# A nanobody against a RelE/ParE family toxin

A lone tryptophan sits on a helix of the target, a Rhizobiaceae RelE/ParE family toxin from a type II toxin-antitoxin system. It belongs to a hydrophobic patch flanked by basic residues and an acidic stretch. The structures and outcomes described here come from a structural model and are plausible predictions that no measurement has verified.

Target sequence: MQIYKTKIFARFVRRENVSDANLVEATYRANQGLIDADLGGGLIKQRVARPGQGRSGGYRTILLFRAGDIAIFLAGFAKSERENITDDDLEDLKTIAKQWLTDPKRIEKDLAAGILNEVQNDNED

Starting nanobody: QVQLQESGGGLVQPGGSLRLSCAASGFTLNVLLMGWVRQAPGEGREWVSAIDPEDGTTYYADSVKGRFTIARDNVKNTLYLLMDSLKSDDTAVYYCARSLWERLSGDDDYIYWGQGTQVTVSS

Co-folded model of the target and the binder:
């Protein structure tokens, strides 16, 4: 399974100290059918665990997800900042996700350009 | 629906200044960069500047470095372009845009565009 994140999302997780392992764990739960919500348009809402302190529940994320195939992380926020996204935000995310929904060659282009970054899920440490 | 609406264009003499504004609505998540592009008559679109909404990092085309300043008011969801030391070469329609990355030259690299505001630098 291929797991990616957008450049903007990569900055968010770096600032919040969310690891690739946290993203992989959340994707594996989604791949088993354990998702927080199906938002339509190929998007799901998924909790990402946060190692550390002072925050209940970790982060909420929204990703383009196709089981056994691909995940692309688009947005993340703390539960204390917002409980739900607005209808306008969901339509915005669906418009963004369309970049990759029907064109596998777009993913290759965007990886080469640095628009997408790969989430490492096969590294040994 | 995402909407971007530019304002603040006008006629100005060389060496003058203008401040462009872009009122943004229809989103609250900072999932794309915002920026400015311009199109002179008979030419393609030229990237001008971008700002990363997560950390506020700013980017400028070489043609405008030191003369233009990009800023964002996250409370008002408004993007600004402060334009100083204007030259005739700066005459163009200026568009506010949202995009996946900061230094793009193709039209397909921008997801959202405003309608544009005309800047004319003429003696």
């Amino acid at each position: 399974m291929q797991i990616y994140k957008t450049k903007i999302f990569a900055r968010f997780v770096r600032r919040e100290n969310v690891s690739d392992a946290n993203l992989v764990e959340a994707t594996y739960r989604a791949n088993q059918g354990l998702i927080d919500a199906d938002l339509g348009g190929g998007l799901i809402k998924q909790r990402v665990a946060r190692p550390g302190q002072g925050r209940s529940g970790g982060y909420r994320t929204i990703l383009l997800f196709r089981a056994g195939d691909i995940a692309i992380f688009l947005a993340g926020f703390a539960k204390s900042e917002r409980e739900n996204i607005t209808d306008d935000d969901l339509e915005d995310l669906k418009t963004i996700a369309k970049q990759w929904l029907t064109d596998p060659k777009r993913i290759e282009k965007d990886l080469a350009a640095g628009i997408l970054n790969e989430v490492q899920n096969d590294n040994e440490d | 629906q995402v909407q971007l609406q530019e304002s603040g264009g006008g006629l100005v003499q060389p060496g003058g200044s203008l401040r462009l504004s872009c009122a943004a609505s229809g989103f609250t998540l900072n999932v794309l960069l915002m920026g400015w592009v311009r199109q002179a008559p008979g030419e393609g679109r030229e990237w001008v500047s971008a700002i990363d909404p997560e950390d506020g990092t700013t980017y400028y085309a070489d043609s405008v470095k030191g003369r233009f300043t990009i800023a964002r008011d996250n409370v008002k969801n408004t993007l600004y372009l402060l334009m100083d030391s204007l030259k005739s070469d700066d005459t163009a329609v200026y568009y506010c845009a949202r995009s996946l990355w900061e230094r793009l030259s193709g039209d397909d690299d921008y997801i959202y565009w405003g309608q544009g505001t005309q800047v004319t630098v003429s003696s």

Numbering is sequential along each chain. Every replacement is made in the binder, and each design is built on and compared with the incumbent, the best design so far.

## The CDR3 and CDR1 contacts

Problem 1. Binder Leu100 rests against target Trp100 and Ile115, while Glu102 forms a salt bridge with target Lys7. What follows from changing Leu100 to Phe and Glu102 to Arg?

Solution. The modelled interaction gets much weaker, and no reliable pose emerges. Arginine may repel Lys7 and the ring may crowd the patch, but their effects cannot be separated.

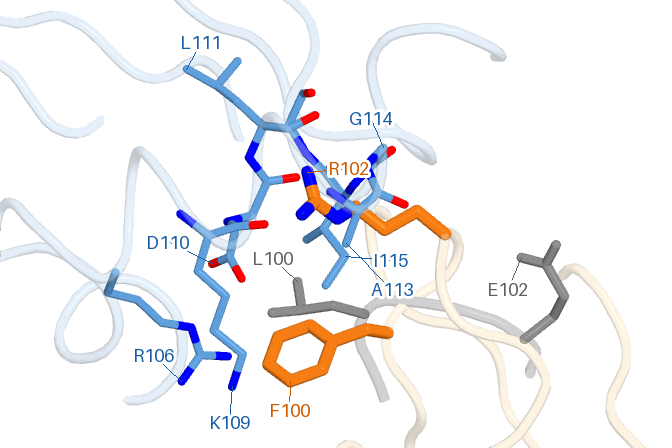
Leu100 to Phe and Glu102 to Arg, laid onto the earlier pose near target Arg106, Lys109 and Ile115, with old side chains gray, new ones orange and target residues blue. Here and below, any dashes link polar atoms that lie close in one sampled model; the text counts only contacts that most of the models share.

Problem 2. Binder Phe27 grazes target Asp89 and Asp92, and Leu32 lies against target Ile96. How do Phe27 to Asn and Leu32 to Glu fare together?

Solution. The calculation strongly disfavors them and cannot place the binder with confidence. Burying a charge against isoleucine is a likely cost, though losing the ring may also matter.

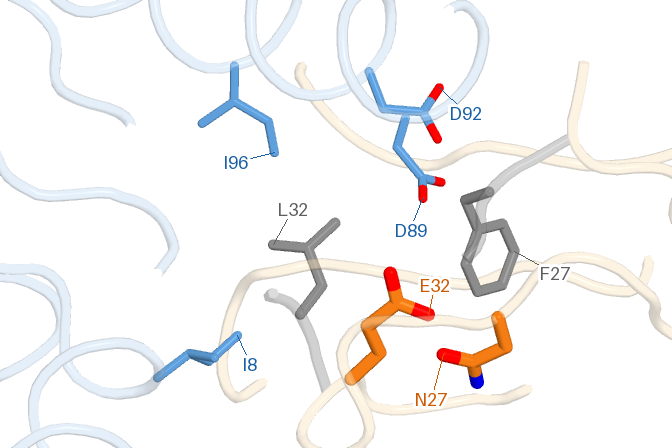
Phe27 to Asn and Leu32 to Glu, with target Ile8, Asp89, Asp92 and Ile96.

Problem 3. Binder Asp109 makes only glancing contact with target Lys109. What does Asp109 to Gly do?

Solution. Predicted affinity is higher, and this design becomes the incumbent. Glycine merely brushes target Arg106, so its contacts do not explain the gain. Added backbone freedom may help CDR3 settle.

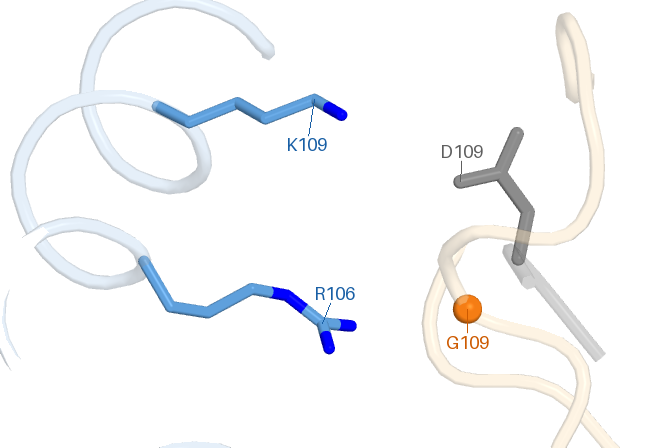
Asp109 to Gly, with target Arg106 and Lys109.

Problem 4. Binder Leu32 still meets target Ile96. What is the effect of Leu32 to Arg alone?

Solution. The design is far inferior by the score and has no dependable pose. This single replacement suggests that the surface around Ile96 needs a nonpolar partner and cannot accommodate a long, charged one.

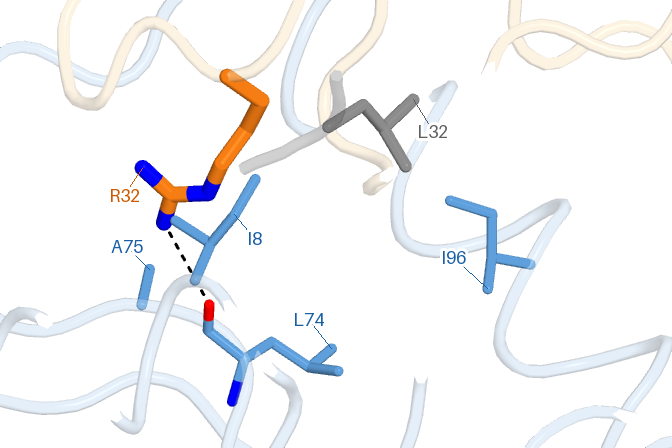
Leu32 to Arg, with target Ile8, Leu74, Ala75 and Ile96.

Problem 5. Binder Gly26 skims target Asp88 and Asp89. Leu29 nestles against target Arg82 and Asp89, its backbone hydrogen bonding to the latter. What comes of Gly26 to Ser with Leu29 to Trp?

Solution. Predicted affinity is lower. Ser26 lightly touches target Thr86 and Asp88, while Trp29 finds no lasting contact. The binder shifts, gaining contacts with target Asp88 and Arg15 but losing packing against Thr95 and Gln99. Tryptophan probably fits leucine's niche poorly, although serine may contribute.

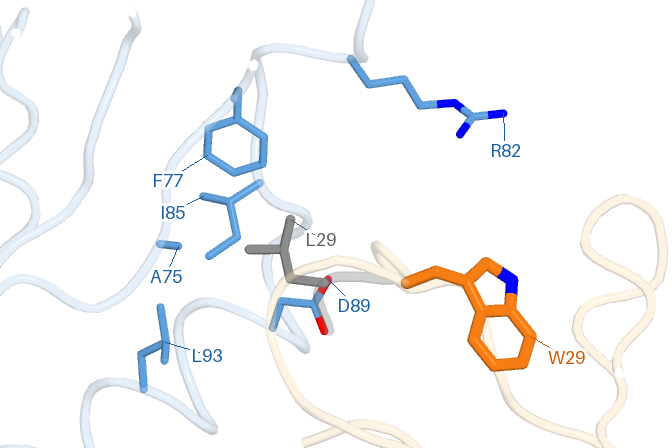
Leu29 to Trp, with target Phe77, Arg82, Ile85 and Asp89.

Problem 6. Binder Asn30 just reaches target Ile8, and Asp108 lies against target Lys109 in a salt bridge. How do Asn30 to Ser and Asp108 to Ser perform?

Solution. The pair is predicted to be strongly deleterious, leaving no trustworthy pose. Serine cannot preserve the salt bridge, a plausible cause, but neither replacement is tested alone.

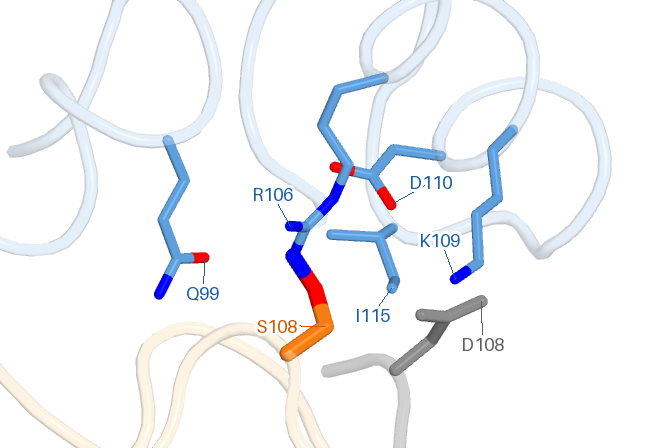
Asp108 to Ser, with target Gln99, Arg106 and Lys109.

## Around target Lys7 and Ile8

Problem 7. Binder Trp101 covers target Ala113 and Ile115. What results from Trp101 to Asp?

Solution. The modelled interaction gets stronger, and Asp101 joins Gly109 in the incumbent. It keeps contact with Ile115 and forms a salt bridge with target Lys7. Charge pairing appears to be worth more here than a broad aromatic surface.

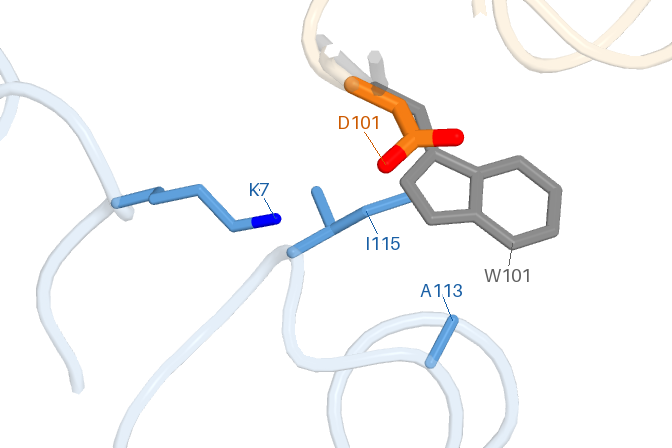
Trp101 to Asp, with target Lys7, Ala113 and Ile115.

Problem 8. Binder Leu33 touches target Ile8, while Asp101 engages target Lys7 and Ile115. What happens with Leu33 to Phe and Asp101 to Glu?

Solution. The calculation favors the pair, and both are carried forward. Phe33 spans Lys7 and Ile8. Glu101 retains aspartate's contacts and also lies along Lys7. Both larger side chains seem to cover the lysine better, though this comparison cannot divide the credit.

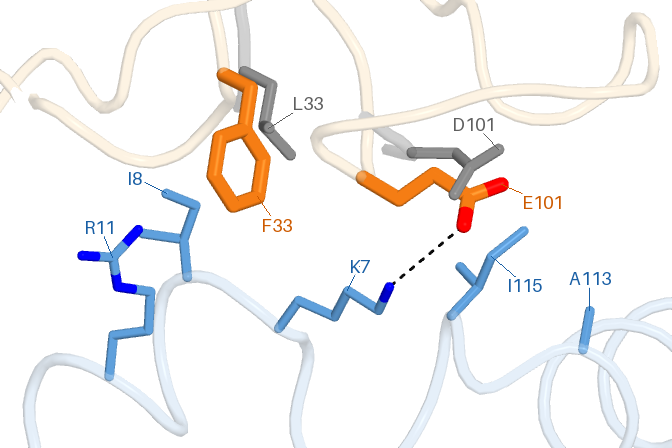
Leu33 to Phe and Asp101 to Glu, with target Lys7, Ile8 and Ile115.

Problem 9. Binder Phe33 now lies across target Lys7 and Ile8. What does Phe33 to Leu do with Glu101 retained?

Solution. This design is inferior by the score. Leucine reaches only Ile8, and target Arg11 trades a salt bridge with binder Asp55 for one with Glu102. Phenylalanine thus contributes in its own right, probably through its wider reach.

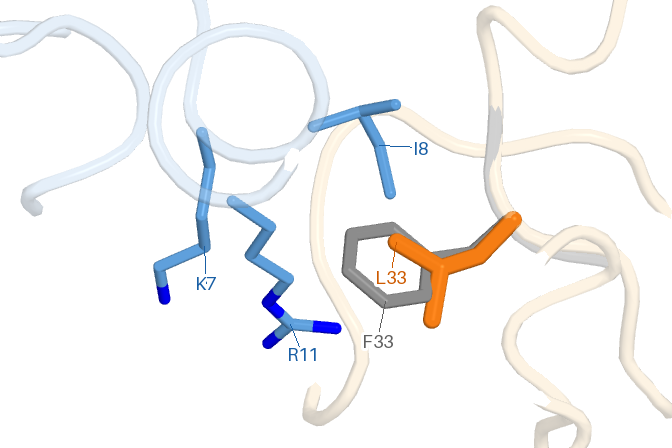
Phe33 to Leu, with target Lys7, Ile8 and Arg11.

## The hydrophobic patch and its border

Problem 10. Binder Leu100 sits against target Trp100 and Ile115. How does Leu100 to Trp compare?

Solution. Predicted affinity is much lower. The new ring keeps both contacts and adds target Ile96 and Gln99. However, binder Gln1 and Tyr112 lose their hydrogen bonds to target Asp88 and Asp92, and binder Ile111 leaves Gln99. Extra bulk apparently buys local contact at the expense of the wider fit.

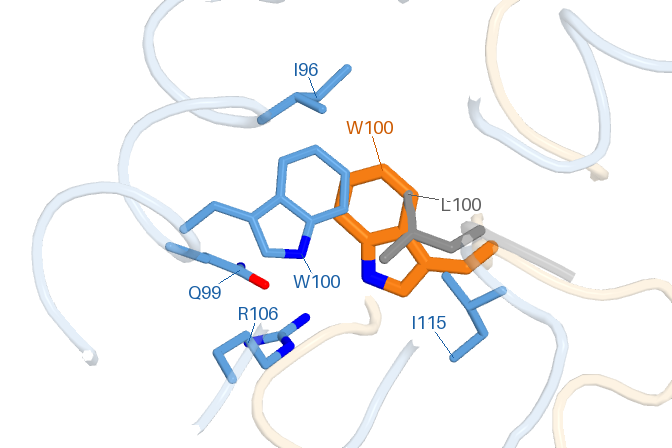
Leu100 to Trp, with target Ile96, Gln99, Trp100 and Ile115.

Problem 11. The incumbent's Phe33 contacts target Lys7 and Ile8. What follows from Phe33 to Ala?

Solution. The modelled interaction gets far weaker. Alanine scarcely reaches Ile8 and the pose moves. Target Arg11 loses its packing with binder Asp52 and its salt bridge with Asp55, while Glu101 no longer lies along Lys7. The trend from phenylalanine through leucine to alanine suggests that bulk here braces neighboring contacts.

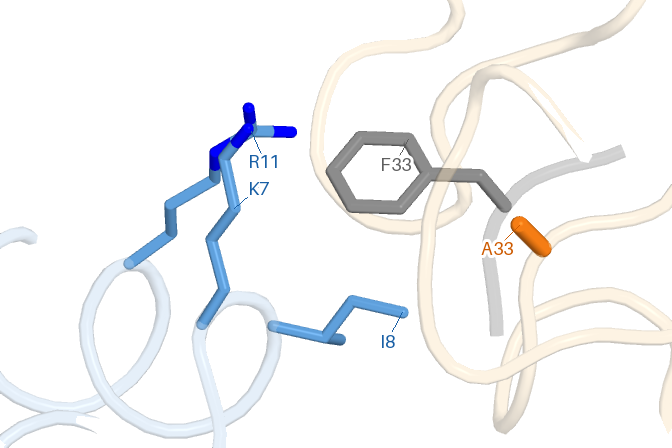
Phe33 to Ala, with target Lys7, Ile8 and Arg11.

Problem 12. Binder Leu32 touches target Ile96, and Asp52 presses against target Arg11 in a salt bridge. What do Leu32 to Asn and Asp52 to Thr produce?

Solution. They are heavily disfavored by the calculation, which finds no convincing pose. A nonpolar contact turns polar and a pairing charge disappears, and either could be responsible.

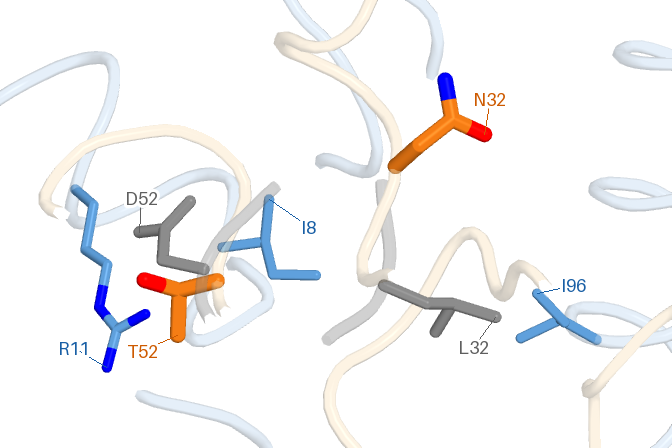
Leu32 to Asn and Asp52 to Thr, with target Ile8, Arg11 and Ile96.

Problem 13. Binder Val31 fits among target Ala75, Leu93 and Ile96, and Phe33 covers target Lys7 and Ile8. How does Val31 to Ile fare alongside Phe33 to Leu?

Solution. By the score, the design is far inferior. Ile31 keeps valine's partners, Leu33 meets only Ile8, and contacts around target Lys7 and Arg11 are lost or exchanged. The drop exceeds that for Phe33 to Leu alone, so isoleucine probably adds a cost, perhaps crowding, that its own contacts do not reveal.

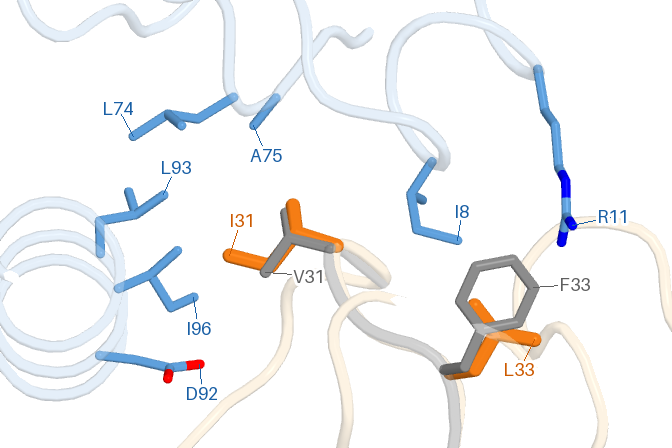
Val31 to Ile and Phe33 to Leu, with target Ile8, Ala75, Leu93 and Ile96.

## Around target Arg82 and Asp89

Problem 14. Binder Leu29 now tucks against target Phe77, Arg82, Ile85 and Asp89, with a backbone hydrogen bond to Asp89. What is the effect of Leu29 to Ile?

Solution. The replacement is predicted to be highly deleterious. Ile29 holds no stable contact, and although new contacts form with target Asp88 and Asp89, distant binder Glu101 loses its hold on target Lys7. Isoleucine matches leucine in size but branches nearer the backbone, so shape seems decisive.

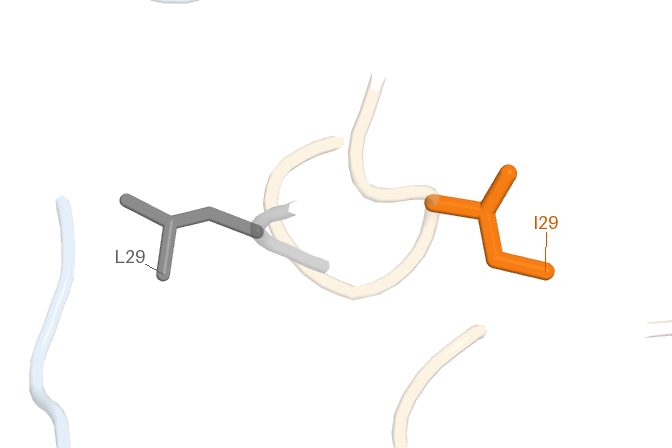
Leu29 to Ile, with the earlier binder laid onto the new pose and no target residues drawn.

Problem 15. Binder Thr28 makes side-chain and backbone hydrogen bonds with target Arg82 and Asp89. What does Thr28 to Glu do?

Solution. Predicted affinity is far lower. Glu28 forms a salt bridge with Arg82 and touches target Thr86, but of the original bonds only the backbone one to Asp89 survives. Packing elsewhere rearranges, with binder Val31 leaving target Leu93. The new charge pair probably cannot repay the lost network, and Asp89 may repel glutamate.

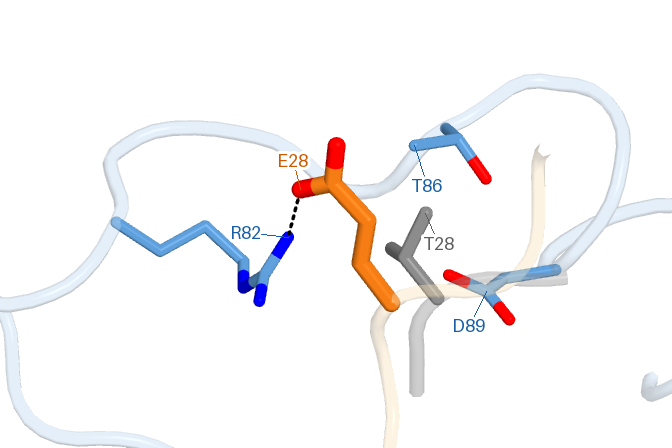
Thr28 to Glu, with target Arg82, Thr86 and Asp89.

## The whole interface

The best design is that of Problem 8, far superior to the start by the score. Its net replacements are Leu33 to Phe, Trp101 to Glu and Asp109 to Gly.

Final sequence: QVQLQESGGGLVQPGGSLRLSCAASGFTLNVLFMGWVRQAPGEGREWVSAIDPEDGTTYYADSVKGRFTIARDNVKNTLYLLMDSLKSDDTAVYYCARSLEERLSGDDGYIYWGQGTQVTVSS

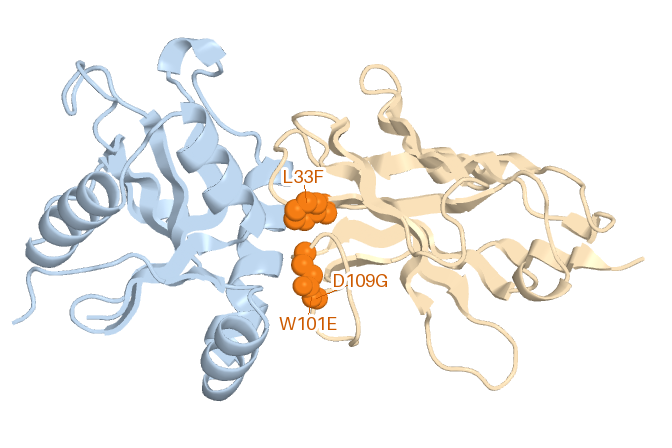
The final complex, with the target pale blue, the binder pale orange and side chains that differ from the start as orange spheres.

The predictions favor a closely fitted nonpolar center: binder Leu29 beside target Phe77 and Ile85, Val31 and Leu32 around target Ile96, and Leu100 against target Trp100. At binder position 33, they prefer an aromatic ring spanning target Lys7 and Ile8.

Around that center, they favor threonine's compact hydrogen bonding at 28, an acid at 101 facing target Lys7, and glycine at 109. The best model also pairs binder Asp52 and Asp55 with target Arg11, Glu102 with target Lys7, Asp108 with target Lys109, and Arg98 with target Asp92, though none of these is tested alone.

The predictions argue against charged or polar residues at 32, larger ones at 100 and probably 31, smaller ones at 33, glutamate at 28, and even a change of branching at 29.